Substitutions in a minibinder against a Bacteroidota DUF3037 protein

The binder covered a mostly helical surface of a DUF3037 domain-containing protein from Bacteroidota, where leucine, proline and tryptophan side chains lay among polar and charged residues and adjoining loops. All structures and binding outcomes here were computed, and none was measured.

Target sequence: MQEKHLYEYAMIRVVPVLEREEFLNVGVAVFSKRAKFIKVLWTINESKIALLSDELDIDQIRLNLQSFEKVALGDKECGPIAKLDITERFRWLTSTRSSALQVSKTHAGLSDDLEKTAQRLFENLVL

Starting minibinder, 92 residues: MEEELKRLFELYKKALESTFEAFLDNFAKFYKFGYYLAKKLGAKRLVKEADEFYERTKGMSEKDKELAFKATRFMFAFFGGVSRELKRAIRQ

Co-folded model of the target and the binder:
């Protein structure tokens, strides 16, 4: 019987005006402490973002998403957070806010293949 | 103000791409320029947020990982706010 791992995930969202409660999911962060798994998947659909707001900077959004992904990977050249342990990196990812990017509350699940689960979450919630 | 937006972006990017050892110095350069811009633009809420960040962190050790945590979170939000205000000013 394959062992299942508890995991947490959160959606990464573009939110141009907080008070309007409008957003577009652009990524997902997935984490399992026991499996020592953390992954960020993201995409930029310029057409959807342009329909959402004409004030958003695609280059700024891309840089921020790339930074999130590098923090998840533990890239030592992506600031001080990437050097921290995996649990601290995930808590940073899920607590970080910018004027254009927000991260949803975390959700939990069980998975016997965290790579496939992360891809499925990305396909279902972002794409 | 287009040159100022480009400089802000480059300072932000340099801080994001810093080694752990270089981060606080690069962050400080970003902070100083962003603060100057926020004041120049009359963005009082952004100036207040920056002042509050400074007050919360001024007594912390440079080796404290909590400082790195707070600075990176602030940097993300502050860059977003100041860049937005700059873009609005450019469009005028």
């Amino acid at each position: 019987m394959q062992e299942k791992h508890l995991y947490e995930y959160a959606m990464i969202r573009v939110v141009p005006v907080l008070e309007r409660e409008e957003f577009l999911n652009v990524g997902v962060a997935v984490f399992s402490k026991r499996a020592k798994f953390i992954k960020v998947l993201w995409t930029i659909n310029e057409s959807k973002i342009a329909l959402l707001s004409d004030e958003l900077d695609i280059d700024q959004i891309r840089l921020n998403l790339q930074s999130f992904e590098k923090v998840a990977l533990g890239d030592k050249e992506c600031g001080p957070i990437a050097k921290l342990d995996i649990t601290e990196r995930f808590r940073w990812l899920t607590s970080t806010r910018s004027s254009a990017l927000q991260v949803s509350k975390t959700h939990a699940g069980l998975s016997d293949d965290l790579e496939k689960t992360a891809q499925r979450l990305f396909e279902n919630l972002v794409l | 103000m287009e040159e100022e937006l480009k400089r802000l972006f480059e300072l932000y990017k340099k801080a994001l791409e810093s080694t752990f050892e270089a981060f606080l110095d690069n962050f400080a350069k970003f902070y100083k320029f962003g603060y100057y811009l926020a004041k120049k633009l009359g963005a009082k809420r952004l100036v207040k947020e920056a002042d509050e960040f400074y007050e919360r962190t001024k007594g912390m050790s440079e080796k404290d990982k909590e400082l790195a945590f707070k600075a990176t979170r602030f940097m993300f939000a502050f860059f977003g706010g100041v860049s937005r205000e700059l873009k609005r000013a450019i469009r005028q």

Each design was made from, and compared with, the best one so far, called the reference. The starting sequence was the first reference.

1. Y to R at position 12 replaced a helix 1 tyrosine that lay against target L63 and hydrogen-bonded to target N64. The substitution was predicted to weaken the interaction greatly. The binder could not be placed reliably, suggesting that flexible, charged arginine was a poor stand-in for a ring offering both nonpolar contact and a hydroxyl.

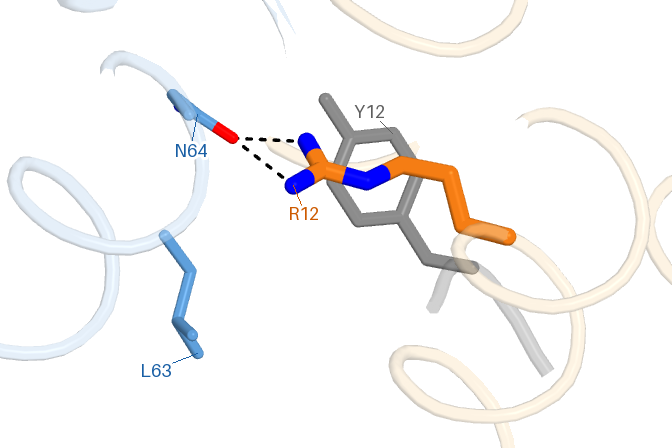
Y to R at position 12, with the old side chain gray, the new one orange, and target L63 and N64 blue. Here and below, any dashes link polar atoms that lie close in one sampled model; the description keeps to bonds found in a majority of the models.

2. F to R at position 20 was paired with R to L at position 88. Binder F20, in helix 2, had rested on target P80 and K83, while R88, in helix 4, grazed target E55. Afterward, the modelled binder held on far more loosely than the reference. Its position was uncertain. A positive charge near target K83 may have hurt, but neither substitution was tested alone.

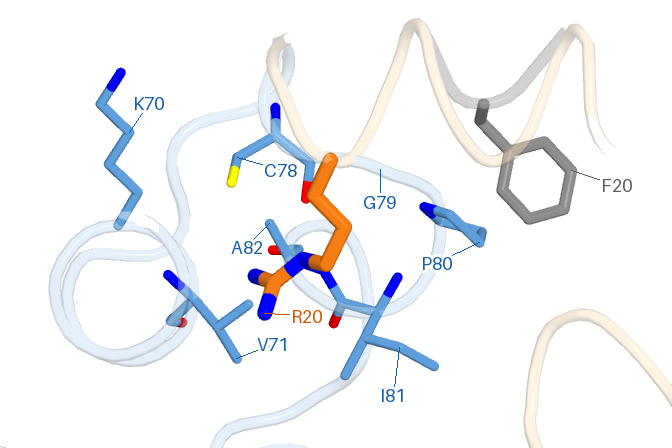
F to R at position 20, overlaid on the earlier design's pose, near target G79, P80 and I81.

3. F to Q at position 9 removed a helix 1 ring that touched target L63. The binder bearing it was expected to engage less tightly than the reference. No dependable arrangement emerged; plausibly, neutral glutamine gave up a hydrophobic contact and offered nothing in return.

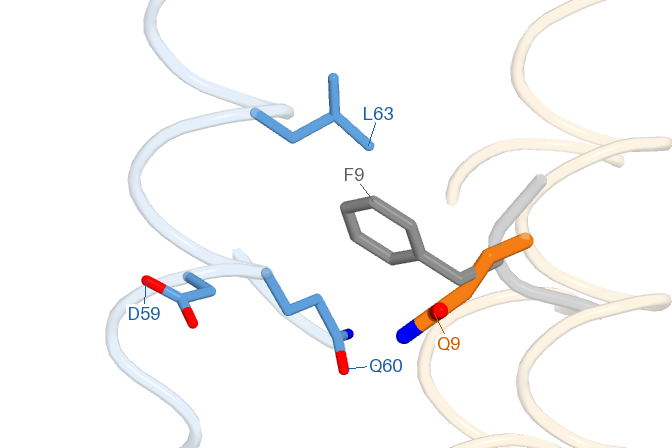
F to Q at position 9, with target D59, Q60 and L63.

4. F to M at position 76 changed a helix 4 residue nestled among target N64, F68, W92, T96 and S98. This strengthened the predicted interaction, and the design became the reference. Methionine kept all those partners except S98. Its slimmer, flexible side chain may have fitted the partly aromatic pocket more easily than a rigid ring.

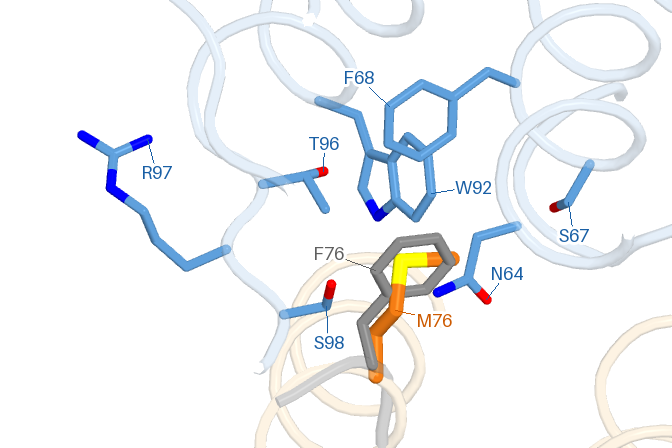
F to M at position 76, with target N64, F68, W92 and T96.

5. E to K at position 21 reversed a helix 2 charge that formed a salt bridge with target K83. After this substitution, the computed hold was much looser than that of the reference. The complex had no trustworthy geometry, probably because an attraction had become a repulsion between lysines.

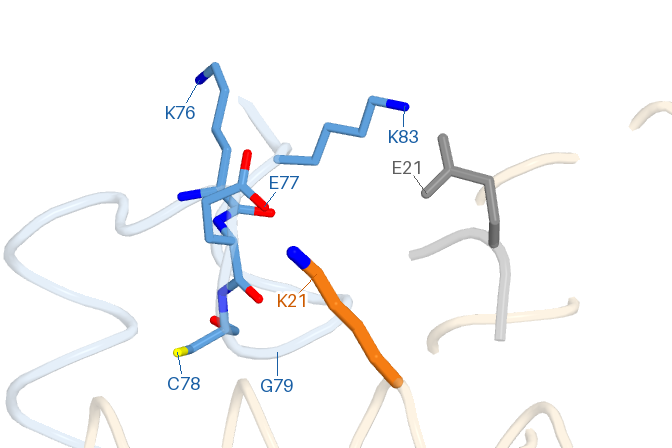
E to K at position 21, overlaid on the earlier design's pose, near target E77 and K83.

6. E to Q at position 66 and R to F at position 91 altered helix 4, where binder E66 had formed a salt bridge with target R91, and binder R91 another with target E55. The resulting binder was predicted to engage less tightly than the reference. Its new contacts could not be established. Losing either charge pair, or both, could have been responsible.

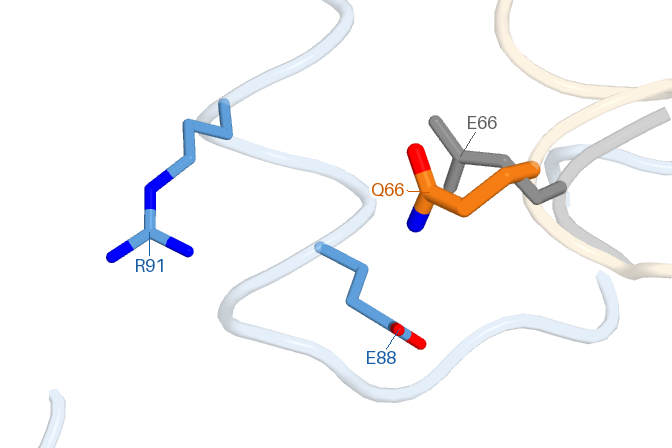
E to Q at position 66, with target E88 and R91.

7. R to N at position 73 shortened a helix 4 side chain that leaned on target S95 and hydrogen-bonded to its backbone. The substitution greatly strengthened the modelled interaction and was carried forward with M76. Asparagine only brushed target W92, S95 and T96, so the contacts did not explain the gain. Removing a long, positive side chain near target R91 and R97 may have helped.

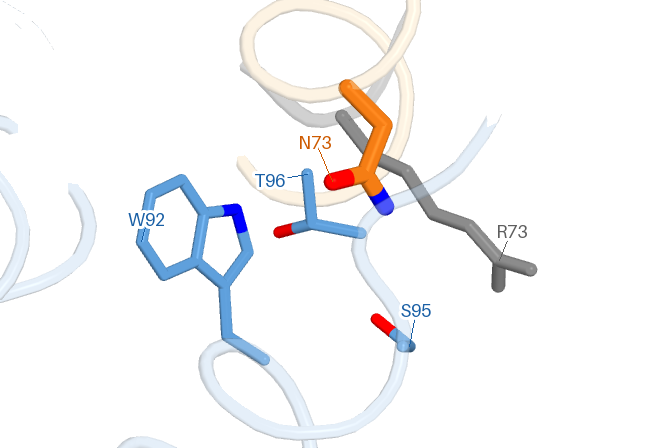
R to N at position 73, with target W92, S95 and T96.

8. F to M at position 23 replaced a helix 2 ring that sat against target P80. Afterward, the binder was expected to hold on far more loosely than the reference. No reliable placement was found. Proline often stacks well against aromatic faces, and methionine probably could not supply that flat surface.

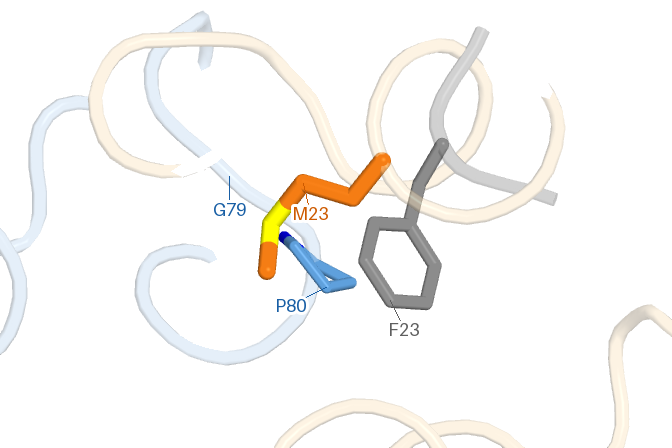
F to M at position 23, overlaid on the earlier design's pose, near target G79 and P80.

9. F to R at position 79 came with G to A at position 80, both in helix 4. The phenylalanine had lain against target Q60, which the glycine only skimmed. This binder engaged far less tightly than the reference in the prediction. Yet R79 kept the Q60 contact, hydrogen-bonded to it and formed a salt bridge with target D57, while A80 still skimmed Q60. These contacts did not account for the loss; stripping water from arginine or crowding by the added methyl were possible costs.

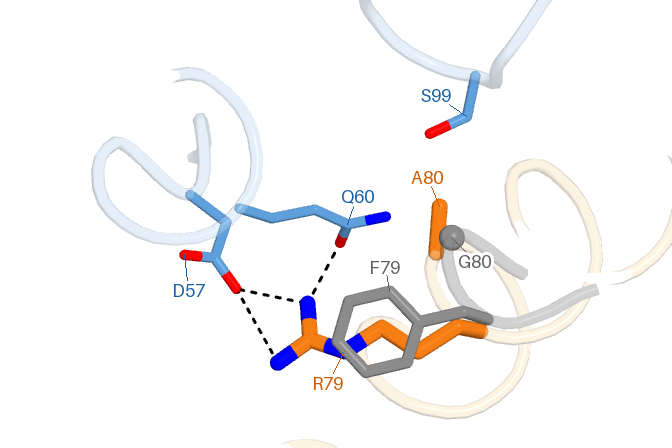
F to R at position 79 and G to A at position 80, with target D57, Q60 and S99.

10. T to Y at position 72 enlarged a helix 4 residue that touched target P80 and W92 and hydrogen-bonded to the latter. The substitution weakened the computed interaction. Tyrosine contacted target P80, I81 and W92 and hydrogen-bonded to S67, but the bond to W92 disappeared, as did the contact between binder L16 and target S67. The ring may have been too bulky here.

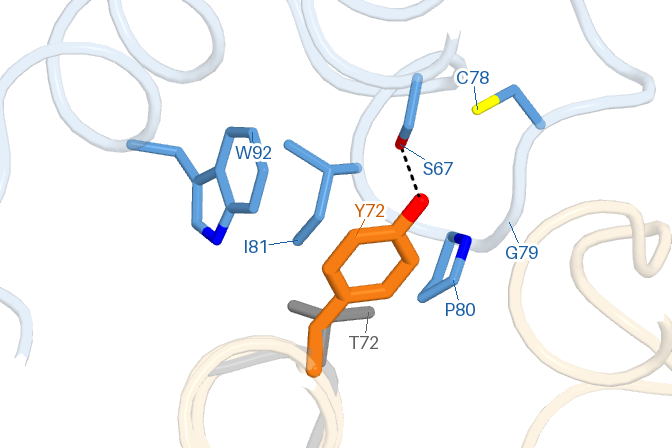
T to Y at position 72, with target S67, P80, I81 and W92.

11. F to R at position 9 replaced the helix 1 ring, which now touched target D59 and L63. After the substitution, the binder was predicted to hold on about as tightly as the reference, which was retained. Arginine formed a salt bridge with target D57. That probably offset the lost packing in a way glutamine could not, although glutamine was tried in an earlier reference.

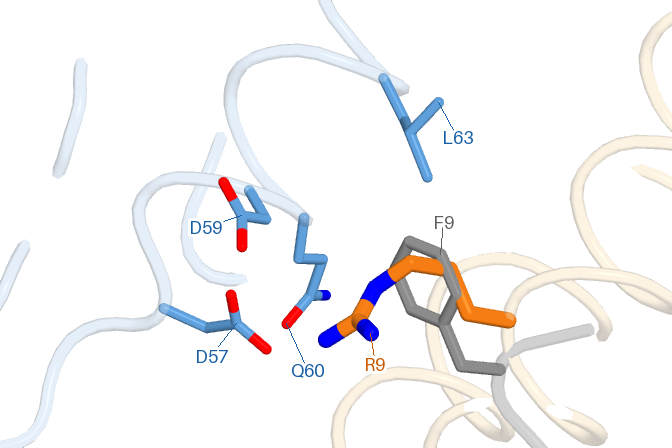
F to R at position 9, with target D57, D59 and L63.

12. F to D at position 20 put an acid where the helix 2 ring had met target P80 and K83. The binder bearing it was expected to engage much less tightly than the reference. Its placement was unresolved. Despite the nearby lysine, a charged group was probably costly against the nonpolar proline.

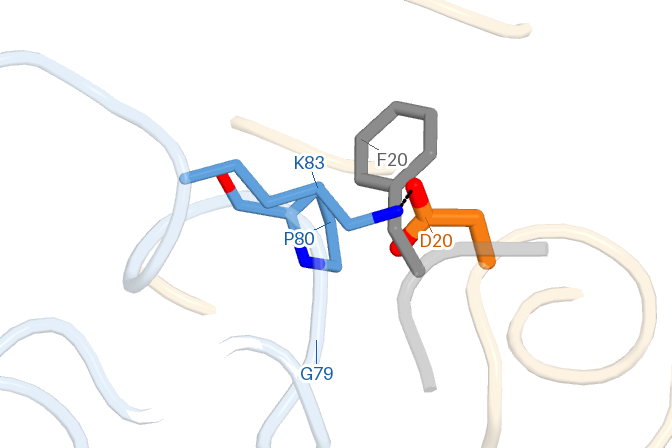
F to D at position 20, with target G79, P80 and K83.

13. L to S at position 16 was combined with T to Y at position 72. Binder L16, in helix 1, had touched target L63 and S67, and T72 had met target P80 and W92. The pair greatly weakened the predicted interaction. Serine only grazed target C78, G79 and P80, while tyrosine contacted P80, I81 and W92. Binder N73 gained contacts with target W92 and R97, but binder Y12 lost its hydrogen bond to target N64, and binder K13 and F20 left target L63 and K83, respectively. Since Y72 alone had cost less, losing the leucine probably added to the damage.

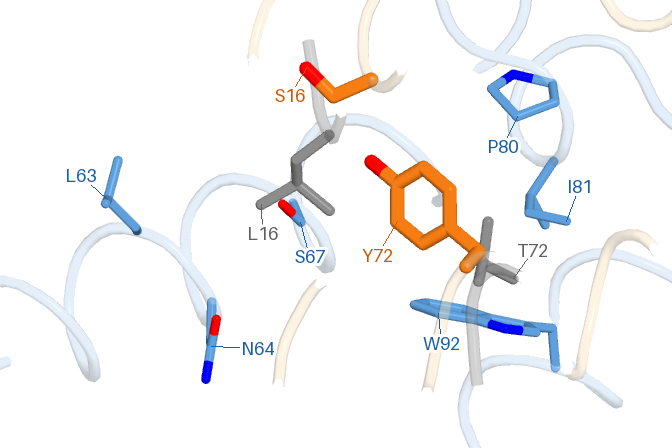
L to S at position 16 and T to Y at position 72, with target L63, S67, P80 and W92.

14. A to D at position 68 added charge to a helix 4 site touching target P80. Afterward, the modelled hold was about as tight as that of the reference, and the substitution was not kept. Aspartate still touched P80, perhaps with its carboxylate remaining accessible to water.

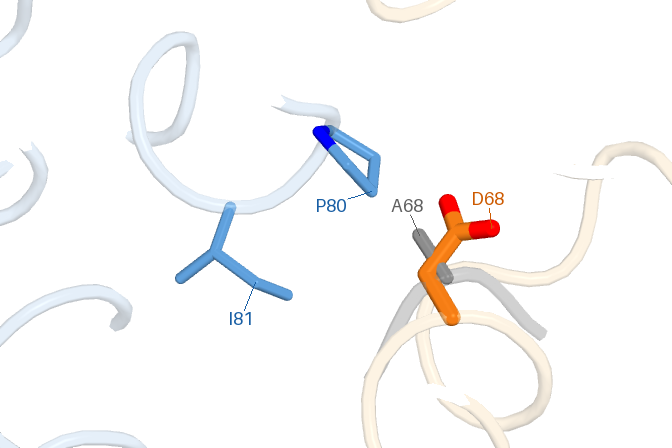
A to D at position 68, with target P80 and I81.

15. T to Y at position 19 changed a loop residue in light contact with target E77. The binder bearing it was computed to engage far less tightly than the reference. No well-defined complex resulted. The slight original contact explained little, though a large ring might have disturbed the loop where binder S18 met the target backbone.

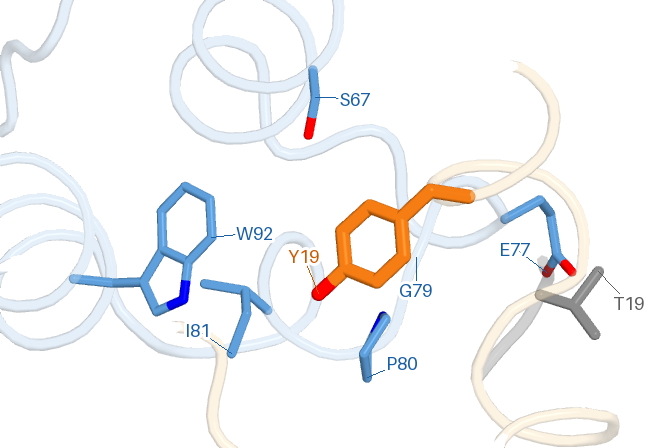
T to Y at position 19, overlaid on the earlier design's pose, near target E77, G79 and P80.

16. E to F at position 17 replaced a loop glutamate that formed a salt bridge with target K70. The substitution strengthened the predicted interaction and joined M76 and N73 in the reference. Phenylalanine spread across target L63, Q66, S67, K70 and C78. Covering this patch apparently outweighed losing the salt bridge, along with binder T72's contact with target P80 and its hydrogen bond to target W92.

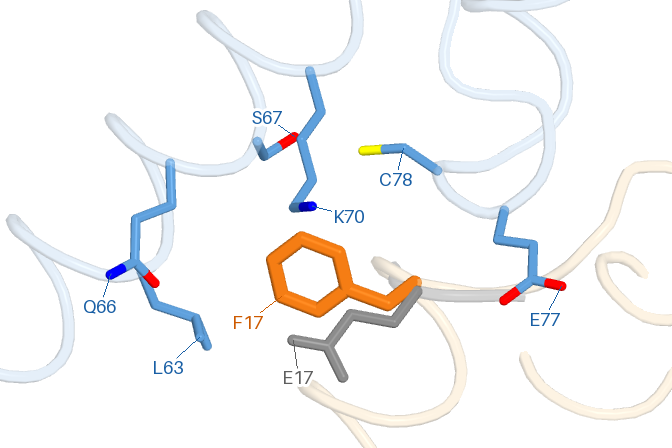
E to F at position 17, with target L63, Q66, S67, K70 and C78.

17. K to Y at position 65 and S to Y at position 83 changed helix 4. The lysine had touched target L84 and formed a salt bridge with E88; the serine just reached target Q60. With both substitutions, the expected hold was about as tight as that of the reference, which stayed in place. Binder Y65 kept only the L84 contact, and Y83 touched and hydrogen-bonded to target D57. Elsewhere, binder L16 gained a backbone hydrogen bond to target G79, T72 regained target P80, and F69 traded target L84 for S95. Gains and losses may have cancelled.

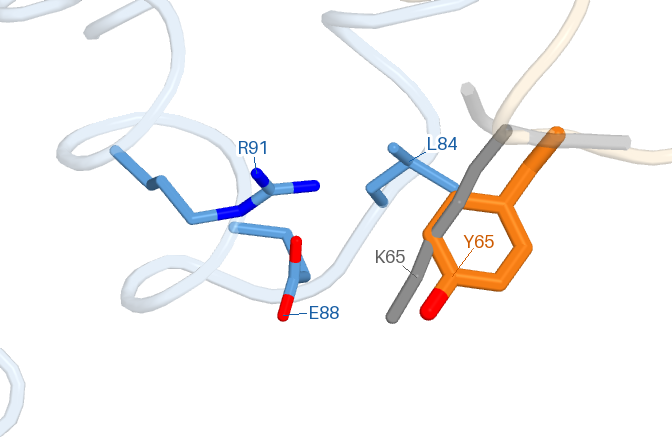
K to Y at position 65, with target L84, E88 and R91.

18. F to A at position 20 accompanied F to Y at position 79. The first ring had rested on target P80 and K83, the second on target Q60. The binder bearing both was predicted to engage more tightly than the reference, and replaced it. Each new residue kept those partners, and binder Y12 gained contact with target Q60. Alanine may have sufficed because it stayed nonpolar, and tyrosine preserved the ring, but neither could be credited separately.

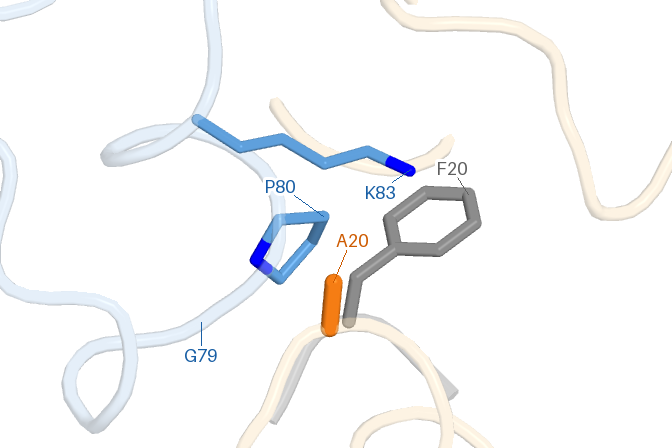
F to A at position 20, with target G79, P80 and K83.

Design 18 was the best overall, carrying F17, A20, N73, M76 and Y79. Its interface was modelled with confidence, and its predicted binding was far better than that of the starting design.

Final sequence: MEEELKRLFELYKKALFSTAEAFLDNFAKFYKFGYYLAKKLGAKRLVKEADEFYERTKGMSEKDKELAFKATNFMMAFYGGVSRELKRAIRQ

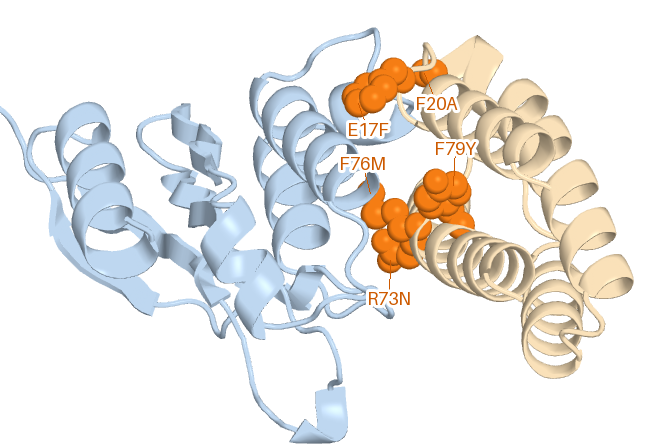
The whole final complex, with the target pale blue, the binder pale orange, and side chains that differ from the start as orange spheres.

The predictions favored a binder that covered target L63 and its neighbors with aromatic or nonpolar side chains at positions 12, 16 and 17, with Y12 also hydrogen-bonding to target N64. Around target P80, they favored a ring at binder position 23 and a nonpolar residue, not necessarily large, at 20. Near target W92, they preferred compact polar residues at binder positions 72 and 73 and flexible methionine at 76. The best design also kept a ring at 79 against target Q60 and the acids at 21 and 66, which had paired with target K83 and R91.

The changes to avoid, by these predictions, were charge at binder position 20, arginine at 12, lysine at 21, and bulky rings at 19 or 72. Charge was tolerated at 9 and 68 but brought no gain, and an added salt bridge or hydrogen bond did not by itself signal tighter predicted binding.